The target is limonene-1,2-epoxide hydrolase from Pseudomonadota: MSESGVRPEMTTNIQKVEAFVAAWNEGNAAHIIAAFAPDAIYHNIPMPAVEGKDQIAGTIQGLLAAMTEIDWRIMAIAQAGDGSVLTERVDAFVMGGQRISLPVMGIFEFRDGSIRRWADYFDLESYQRQLAGTTAAE

The starting binder is a nanobody, numbered sequentially along its chain: EVQLQASGGGLVQAGGSLRLSCAASRSLSDFILMGWYRQAPGKQRELVASINSRGITNYPDSVKGRFAISRDNAENTVYLQMNSLKPEDTAVYYCNTFDRQARFFWGQGTQVTVSS

Co-folded model of the target and the binder:
């Protein structure tokens, strides 16, 4: 019974990240955007960072308008000593008629219960090839 | 930093044709995927055609055989030829591109209205 000390009614940073990923799977832009601090940074590491909640909102809305069949799966999740949450994920979705499956390592840094920085590390060439449909199946 | 200008919409009778244009402010060689989406009132935006950097196209069954996407690299323009139009094709049509960094850009919509 080693886990009895964790109170289920508290929302941990891990639980916040799990809910955030669920919001992507539901296509729920409002819940995704609400998770960010006003001065947050959204950084797909191979790409330029997006700074500020208003700019992030536009990016999220634009992405969700193009994405269907979203199935992001958390493979591993852990909290660091500073409260940051680290995830290993496989982010699957359909975009432009192309099925995408992208292994991602992500970090979520928190401030006052909100995401202050979300950074995702992934293979940009793999993502580009999948979007272009350059696999043998084509 | 990319501007997309969609045009060519209008009112057309069922069975008619229209050609939509999406002019880009940059060379089409900068994009790995270009597409047309549509949104009818009360519905979600849906893909109607895409073309990738190798010229491979994709269409949903609802428009396959009636719609054709193409591009003109000299004019930096992506086209959607829409034939055999049905009232169900009535929607606002949007063009979209992804660059080589997988950043996306949307154009403003152009209205297509197909009367019965």
């Amino acid at each position: 019974m080693s886990e009895s000390g964790v109170r289920p009614e508290m929302t941990t940073n891990i639980q916040k990240v799990e809910a955030f990923v669920a919001a992507w799977n539901e296509g729920n832009a409002a819940h995704i955007i609400a998770a960010f601090a006003p001065d947050a940074i959204y950084h797909n590491i191979p790409m330029p960072a997006v700074e500020g909640k208003d700019q992030i909102a536009g990016t999220i809305q634009g992405l969700l308008a193009a994405m269907t069949e979203i199935d992001w799966r958390i493979m591993a999740i852990a909290q660091a000593g500073d409260g940051s949450v680290l995830t290993e994920r496989v982010d699957a979705f359909v975009m432009g008629g192309q099925r995408i499956s992208l292994p991602v390592m992500g970090i979520f840094e928190f401030r006052d219960g909100s995401i202050r920085r979300w950074a995702d590390y992934f293979d940009l060439e793999s993502y580009q090839r999948q979007l272009a449909g350059t696999t043998a199946a084509e | 930093e990319v501007q997309l200008q969609a045009s060519g919409g209008g009112l057309v009778q069922a069975g008619g044709s229209l050609r939509l244009s999406c002019a880009a402010s940059r060379s089409l060689s900068d994009f790995i995927l270009m597409g047309w989406y549509r949104q009818a009132p009360g519905k979600q935006r849906e893909l109607v055609a895409s073309i990738n950097s190798r010229g491979i196209t994709n269409y949903p069954d609802s428009v396959k055989g009636r719609f054709a996407i193409s591009r003109d690299n000299a004019e930096n323009t992506v086209y959607l030829q829409m034939n055999s139009l049905k009232p169900e094709d009535t929607a606002v049509y949007y063009c979209n591109t992804f660059d080589r960094q997988a950043r996306f850009f949307w154009g403003q919509g152009t209205q297509v209205t197909v009367s019965s």

All structures and outcomes here are computed predictions that no experiment has checked.

The binder's I32, in CDR1, rests against the target's Q128 and L131. Is I32→L a good idea or a bad idea for binding?

Prediction: Neither, really; binding holds steady. Leucine keeps Q128 but loses L131, a contact that seems dispensable here. The starting binder remains the best design so far.

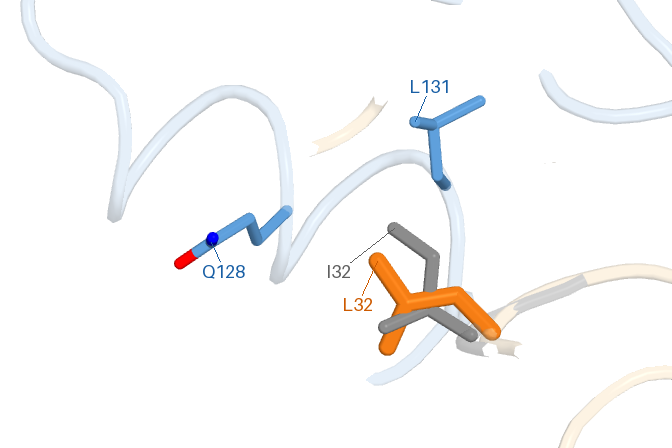
I32→L beside the target's Q128 and L131, with the old side chain gray, the new one orange and target residues blue. Each close-up shows one of several predicted models, with close polar atoms joined by dashes; the text counts only contacts that most of the models share.

The binder's I56, in CDR2, makes no lasting contact with the target. Is binding gained or reduced with I56→L?

Prediction: Neither; it is about the same. Leucine finds no steady partner either, so the swap is set aside.

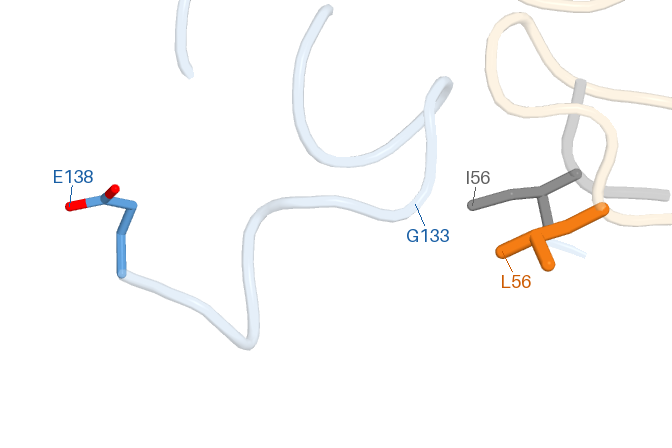
I56→L with the target's G133 and E138.

In CDR3, the binder's F104 lies against the target's helix at T59, G62 and L63. Could F104→Y cost the binder some of its grip?

Prediction: Yes, the grip loosens. Tyrosine retains only L63, and the binder's R54 loses the target's T134. The added hydroxyl may be too bulky or polar for this spot, so phenylalanine stays.

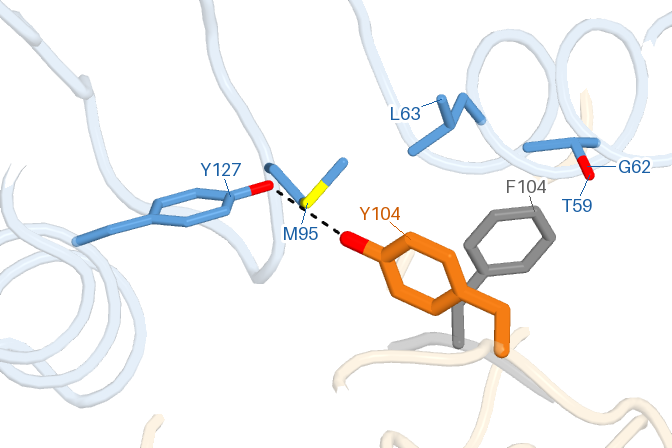
F104→Y among the target's T59, G62, L63, M95 and Y127.

The binder's N52, in CDR2, touches the target's A132 and hydrogen-bonds to its backbone. What would you expect from N52→D?

Prediction: Expect much weaker binding. The mutant cannot be placed reliably on the target and is dropped. One possible reason is that a negative charge sits poorly near backbone carbonyl oxygens.

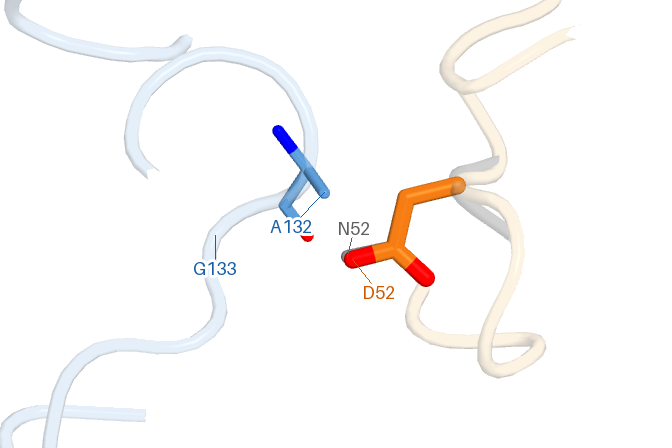
N52→D, laid onto the earlier design's pose, by the target's A132 and G133.

The binder's L33, in CDR1, only grazes the target's M95, G96 and L131. Will the target be bound less tightly after L33→V?

Prediction: Yes, less tightly. Valine settles against G96 and L131, while the binder's I32 gains the target's A132 and its N58 gains G97. However, the binder's Y37 loses its hydrogen bond to the G96 backbone, which may outweigh those gains. Leucine stays.

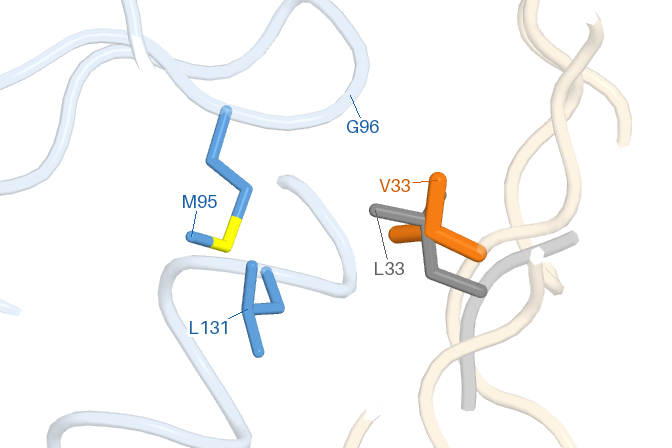
L33→V near the target's M95, G96 and L131.

Back at the binder's F104, which meets the target's T59, G62 and L63, is F104→W a good idea or a bad one?

Prediction: A bad idea; binding drops sharply. No dependable binding arrangement emerges, and the swap is discarded. Taken with tyrosine, this suggests little room for anything larger than phenylalanine.

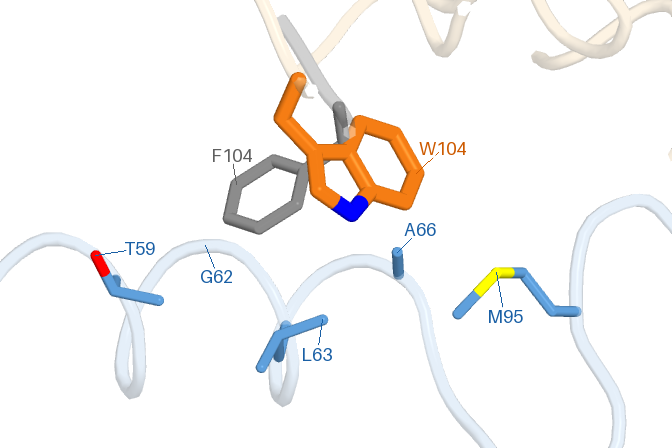
F104→W with the target's T59, G62, L63, A66 and M95.

The binder's L33 still just brushes the target's M95, G96 and L131. Is binding gained or reduced with L33→Y?

Prediction: Reduced, and the mutant's position on the target is uncertain. With both a smaller and a larger residue doing worse, leucine's shape may suit this space, and it is retained.

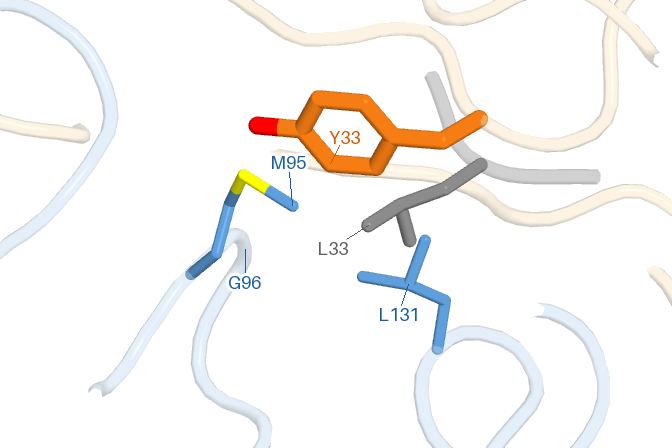
L33→Y beside the target's M95, G96 and L131.

In CDR3, the binder's F98 leans on the target's M95. Could F98→N cost the binder some of its grip?

Prediction: No, the grip tightens, and this mutant becomes the best design so far. Asparagine touches the target's L131 instead, while the binder's W106 adds side-chain contact with G62 and its F104 loses T59. Removing a bulky ring may let the neighbors settle better, though the contacts alone do not show why.

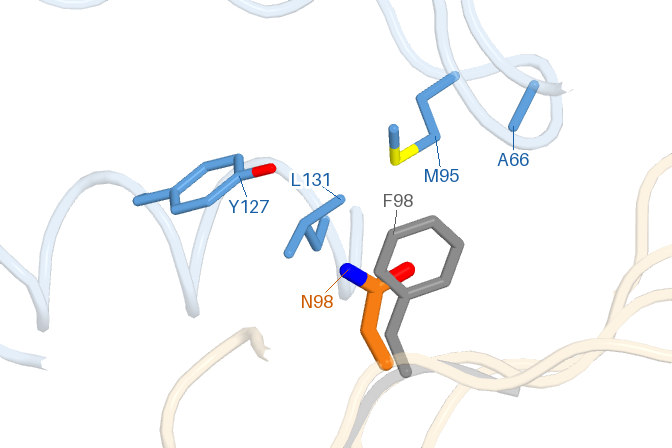
F98→N among the target's A66, M95, Y127 and L131.

The binder's I32 now contacts the target's Q128, L131 and A132. In CDR3, its Q101 skims M47, P48 and L124, and its A102 meets Y127. What would you expect from I32→F, Q101→R and A102→G together?

Prediction: Expect weaker binding, so none is kept. Phenylalanine holds only Q128, arginine makes just glancing contacts, and glycine gives up Y127. Lost nonpolar contact is a plausible cause, but no single swap can be blamed.

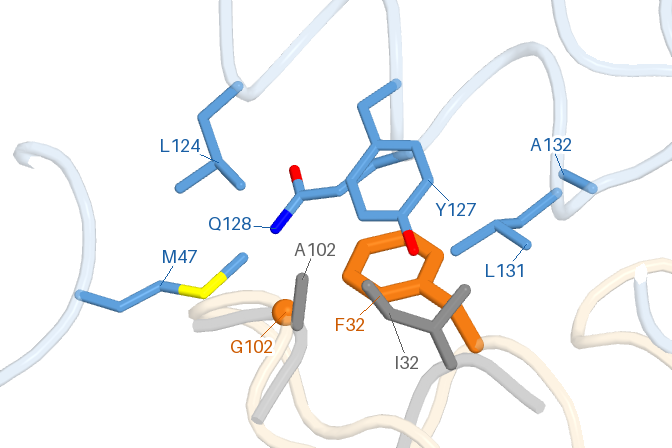
I32→F and A102→G with the target's M47, L124, Y127, Q128, L131 and A132.

The binder's I32 sits against the target's Q128, L131 and A132, its R54 in CDR2 against T134, and its R103 in CDR3 against M47 and P48. Will the target be bound less tightly after I32→L, R54→E and R103→Q?

Prediction: No, more tightly, and all three enter the best design so far. L32 and E54 keep the same partners, Q103 keeps only M47, and the binder's L33 now presses on the target's G96. I32→L alone made little difference earlier, so shedding positive charge may help, but the credit cannot be divided.

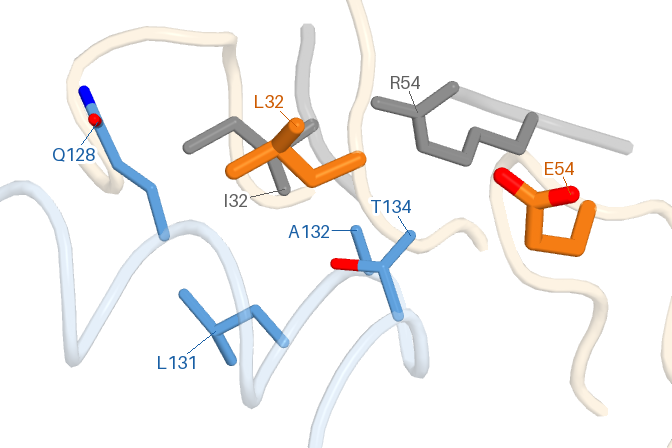
I32→L and R54→E with the target's Q128, L131, A132 and T134.

In this design, the binder's F104 touches the target's G62, L63, A66 and M95. Is F104→L a good idea or a bad one?

Prediction: A very good idea; affinity rises greatly, giving a new best design so far. Leucine contacts just L63 and A66. Since both larger rings did worse in the starting binder, this nonpolar patch probably favors a compact, greasy side chain, with fit mattering more than reach.

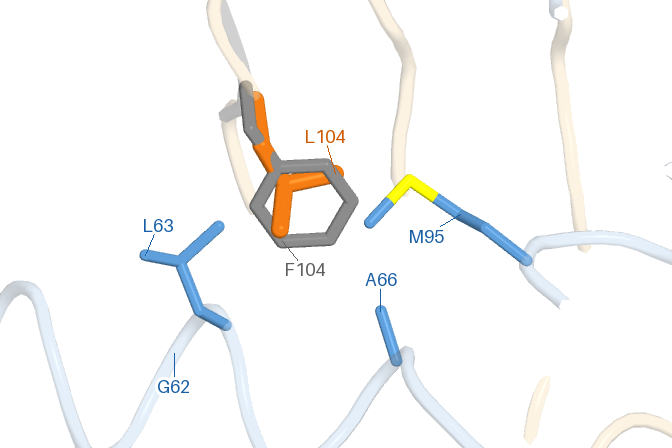
F104→L against the target's G62, L63, A66 and M95.

The binder's S53, in CDR2, only just reaches the target's A132. Is binding gained or reduced with S53→T?

Prediction: Neither; it is essentially unchanged. Threonine has no steady partner, and the binder's L32 loses A132 at no evident cost. Serine stays.

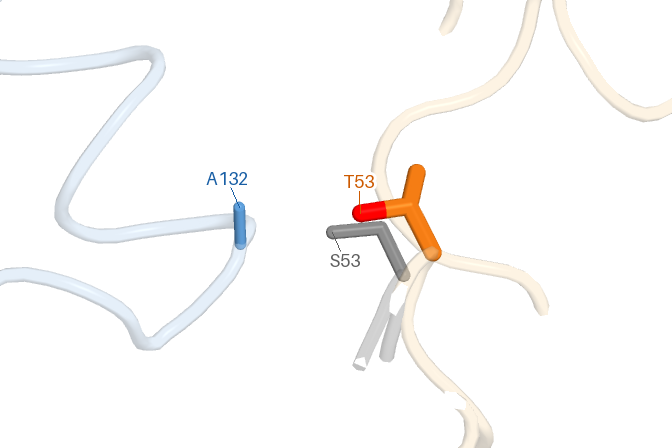
S53→T near the target's A132.

With that same serine grazing the target's A132, could S53→L cost the binder some of its grip?

Prediction: No, the grip stays much as before. Leucine makes fuller contact with A132, and the binder's L33 gains the target's M95. These additions apparently count for little, and the swap is not adopted.

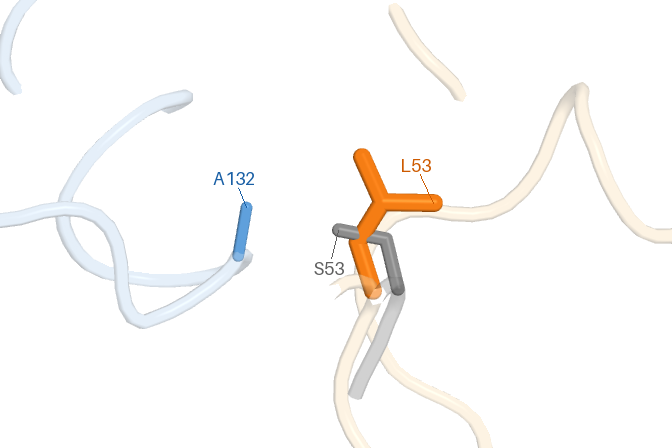
S53→L beside the target's A132.

The binder's L32 meets the target's Q128, L131 and A132, and its Q103 meets M47. Its S50, in CDR2, lies against G96 and hydrogen-bonds to that residue's backbone. What would you expect from L32→V, S50→R and Q103→L?

Prediction: Expect far weaker binding; all three are dropped. Valine reaches only Q128, while L103 still touches M47. Arginine keeps the G96 hydrogen bond and adds one to Q98, but now lies against Q98 rather than G96. The binder's L33 loses G96 and Q98, and its N58 loses G97. The long arginine may push this target loop away, though its effect is not isolated.

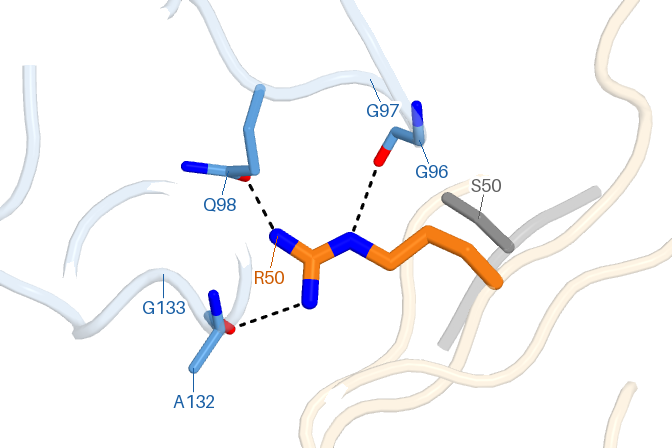
S50→R with the target's G96, G97, Q98, A132 and G133.

The binder's S53 still has only a faint contact with the target's A132. Will the target be bound less tightly after S53→Y?

Prediction: No, about equally tightly, so serine remains. Tyrosine rests on A132, but with residues of such different sizes performing alike, this position probably lies at the forgiving rim of the interface.

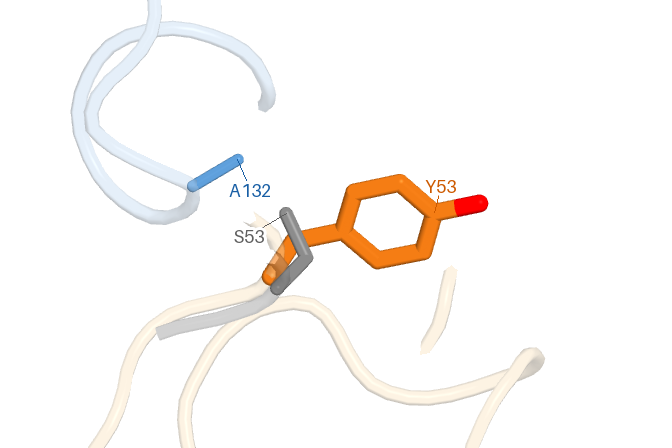
S53→Y next to the target's A132.

The binder's N52 still touches the target's A132 and hydrogen-bonds to its backbone. Is N52→L a good idea or a bad one?

Prediction: Neither, really; binding holds steady and asparagine stays. Leucine gives up the hydrogen bond but contacts both A132 and Q98, while the binder's N58 loses G97. The bond thus seems replaceable, which points to charge as the likelier trouble with aspartate.

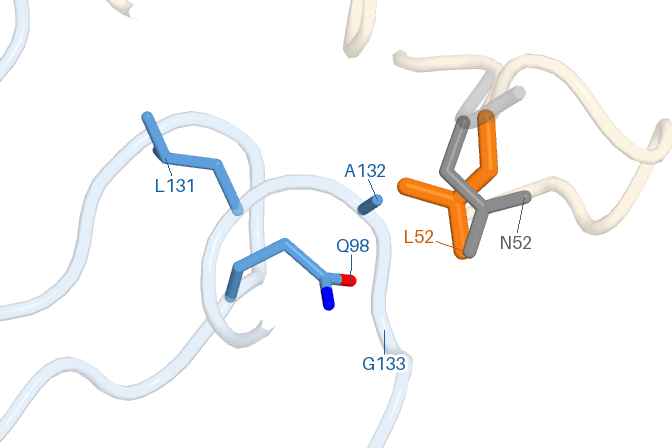
N52→L among the target's Q98, L131, A132 and G133.

The best design overall carries I32→L, R54→E, F98→N, R103→Q and F104→L. It has a confidently modelled interface and is predicted to bind far better than the starting nanobody.

Its sequence is: EVQLQASGGGLVQAGGSLRLSCAASRSLSDFLLMGWYRQAPGKQRELVASINSEGITNYPDSVKGRFAISRDNAENTVYLQMNSLKPEDTAVYYCNTNDRQAQLFWGQGTQVTVSS

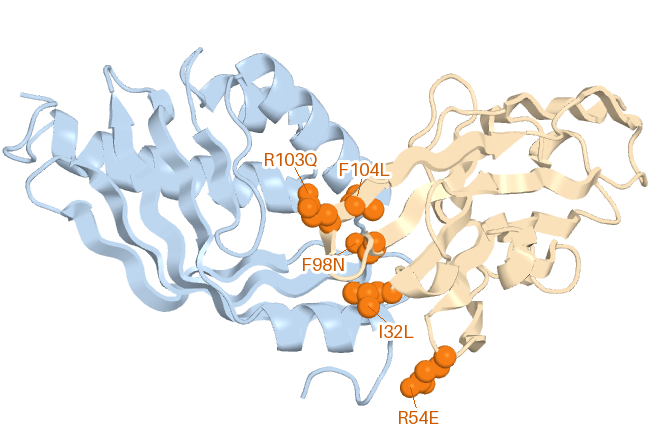
The whole final complex, with the target pale blue, the binder pale orange and the side chains that differ from the start as orange spheres.

The predictions favor a binder that fits three neighboring parts of this target. Against the helix bearing G62, L63, A65 and A66, they favor leucine at binder position 104, alongside the framework's Y37, R45 and W106, the last hydrogen-bonding to the G62 backbone. Larger aromatics at 104 are best avoided.

At the target's G96 loop, the favored design keeps backbone hydrogen bonds from the binder's Y37 and S50, with L33, L47 and N58 close around. Leucine is preferred to valine or tyrosine at 33, and arginine at 50 is suspect, although it appears only in combination.

Along the target's Y127 to A132 stretch, the predictions favor leucine or isoleucine at binder position 32, asparagine over phenylalanine at 98, and asparagine or leucine rather than aspartate at 52. The binder's R100 backbone bonds to Q128, and its A102 meets Y127. At the edges, E54 by the target's T134 and Q103 by M47 are favored as part of a group, while the swaps tried at binder positions 53 and 56 offer little predicted gain.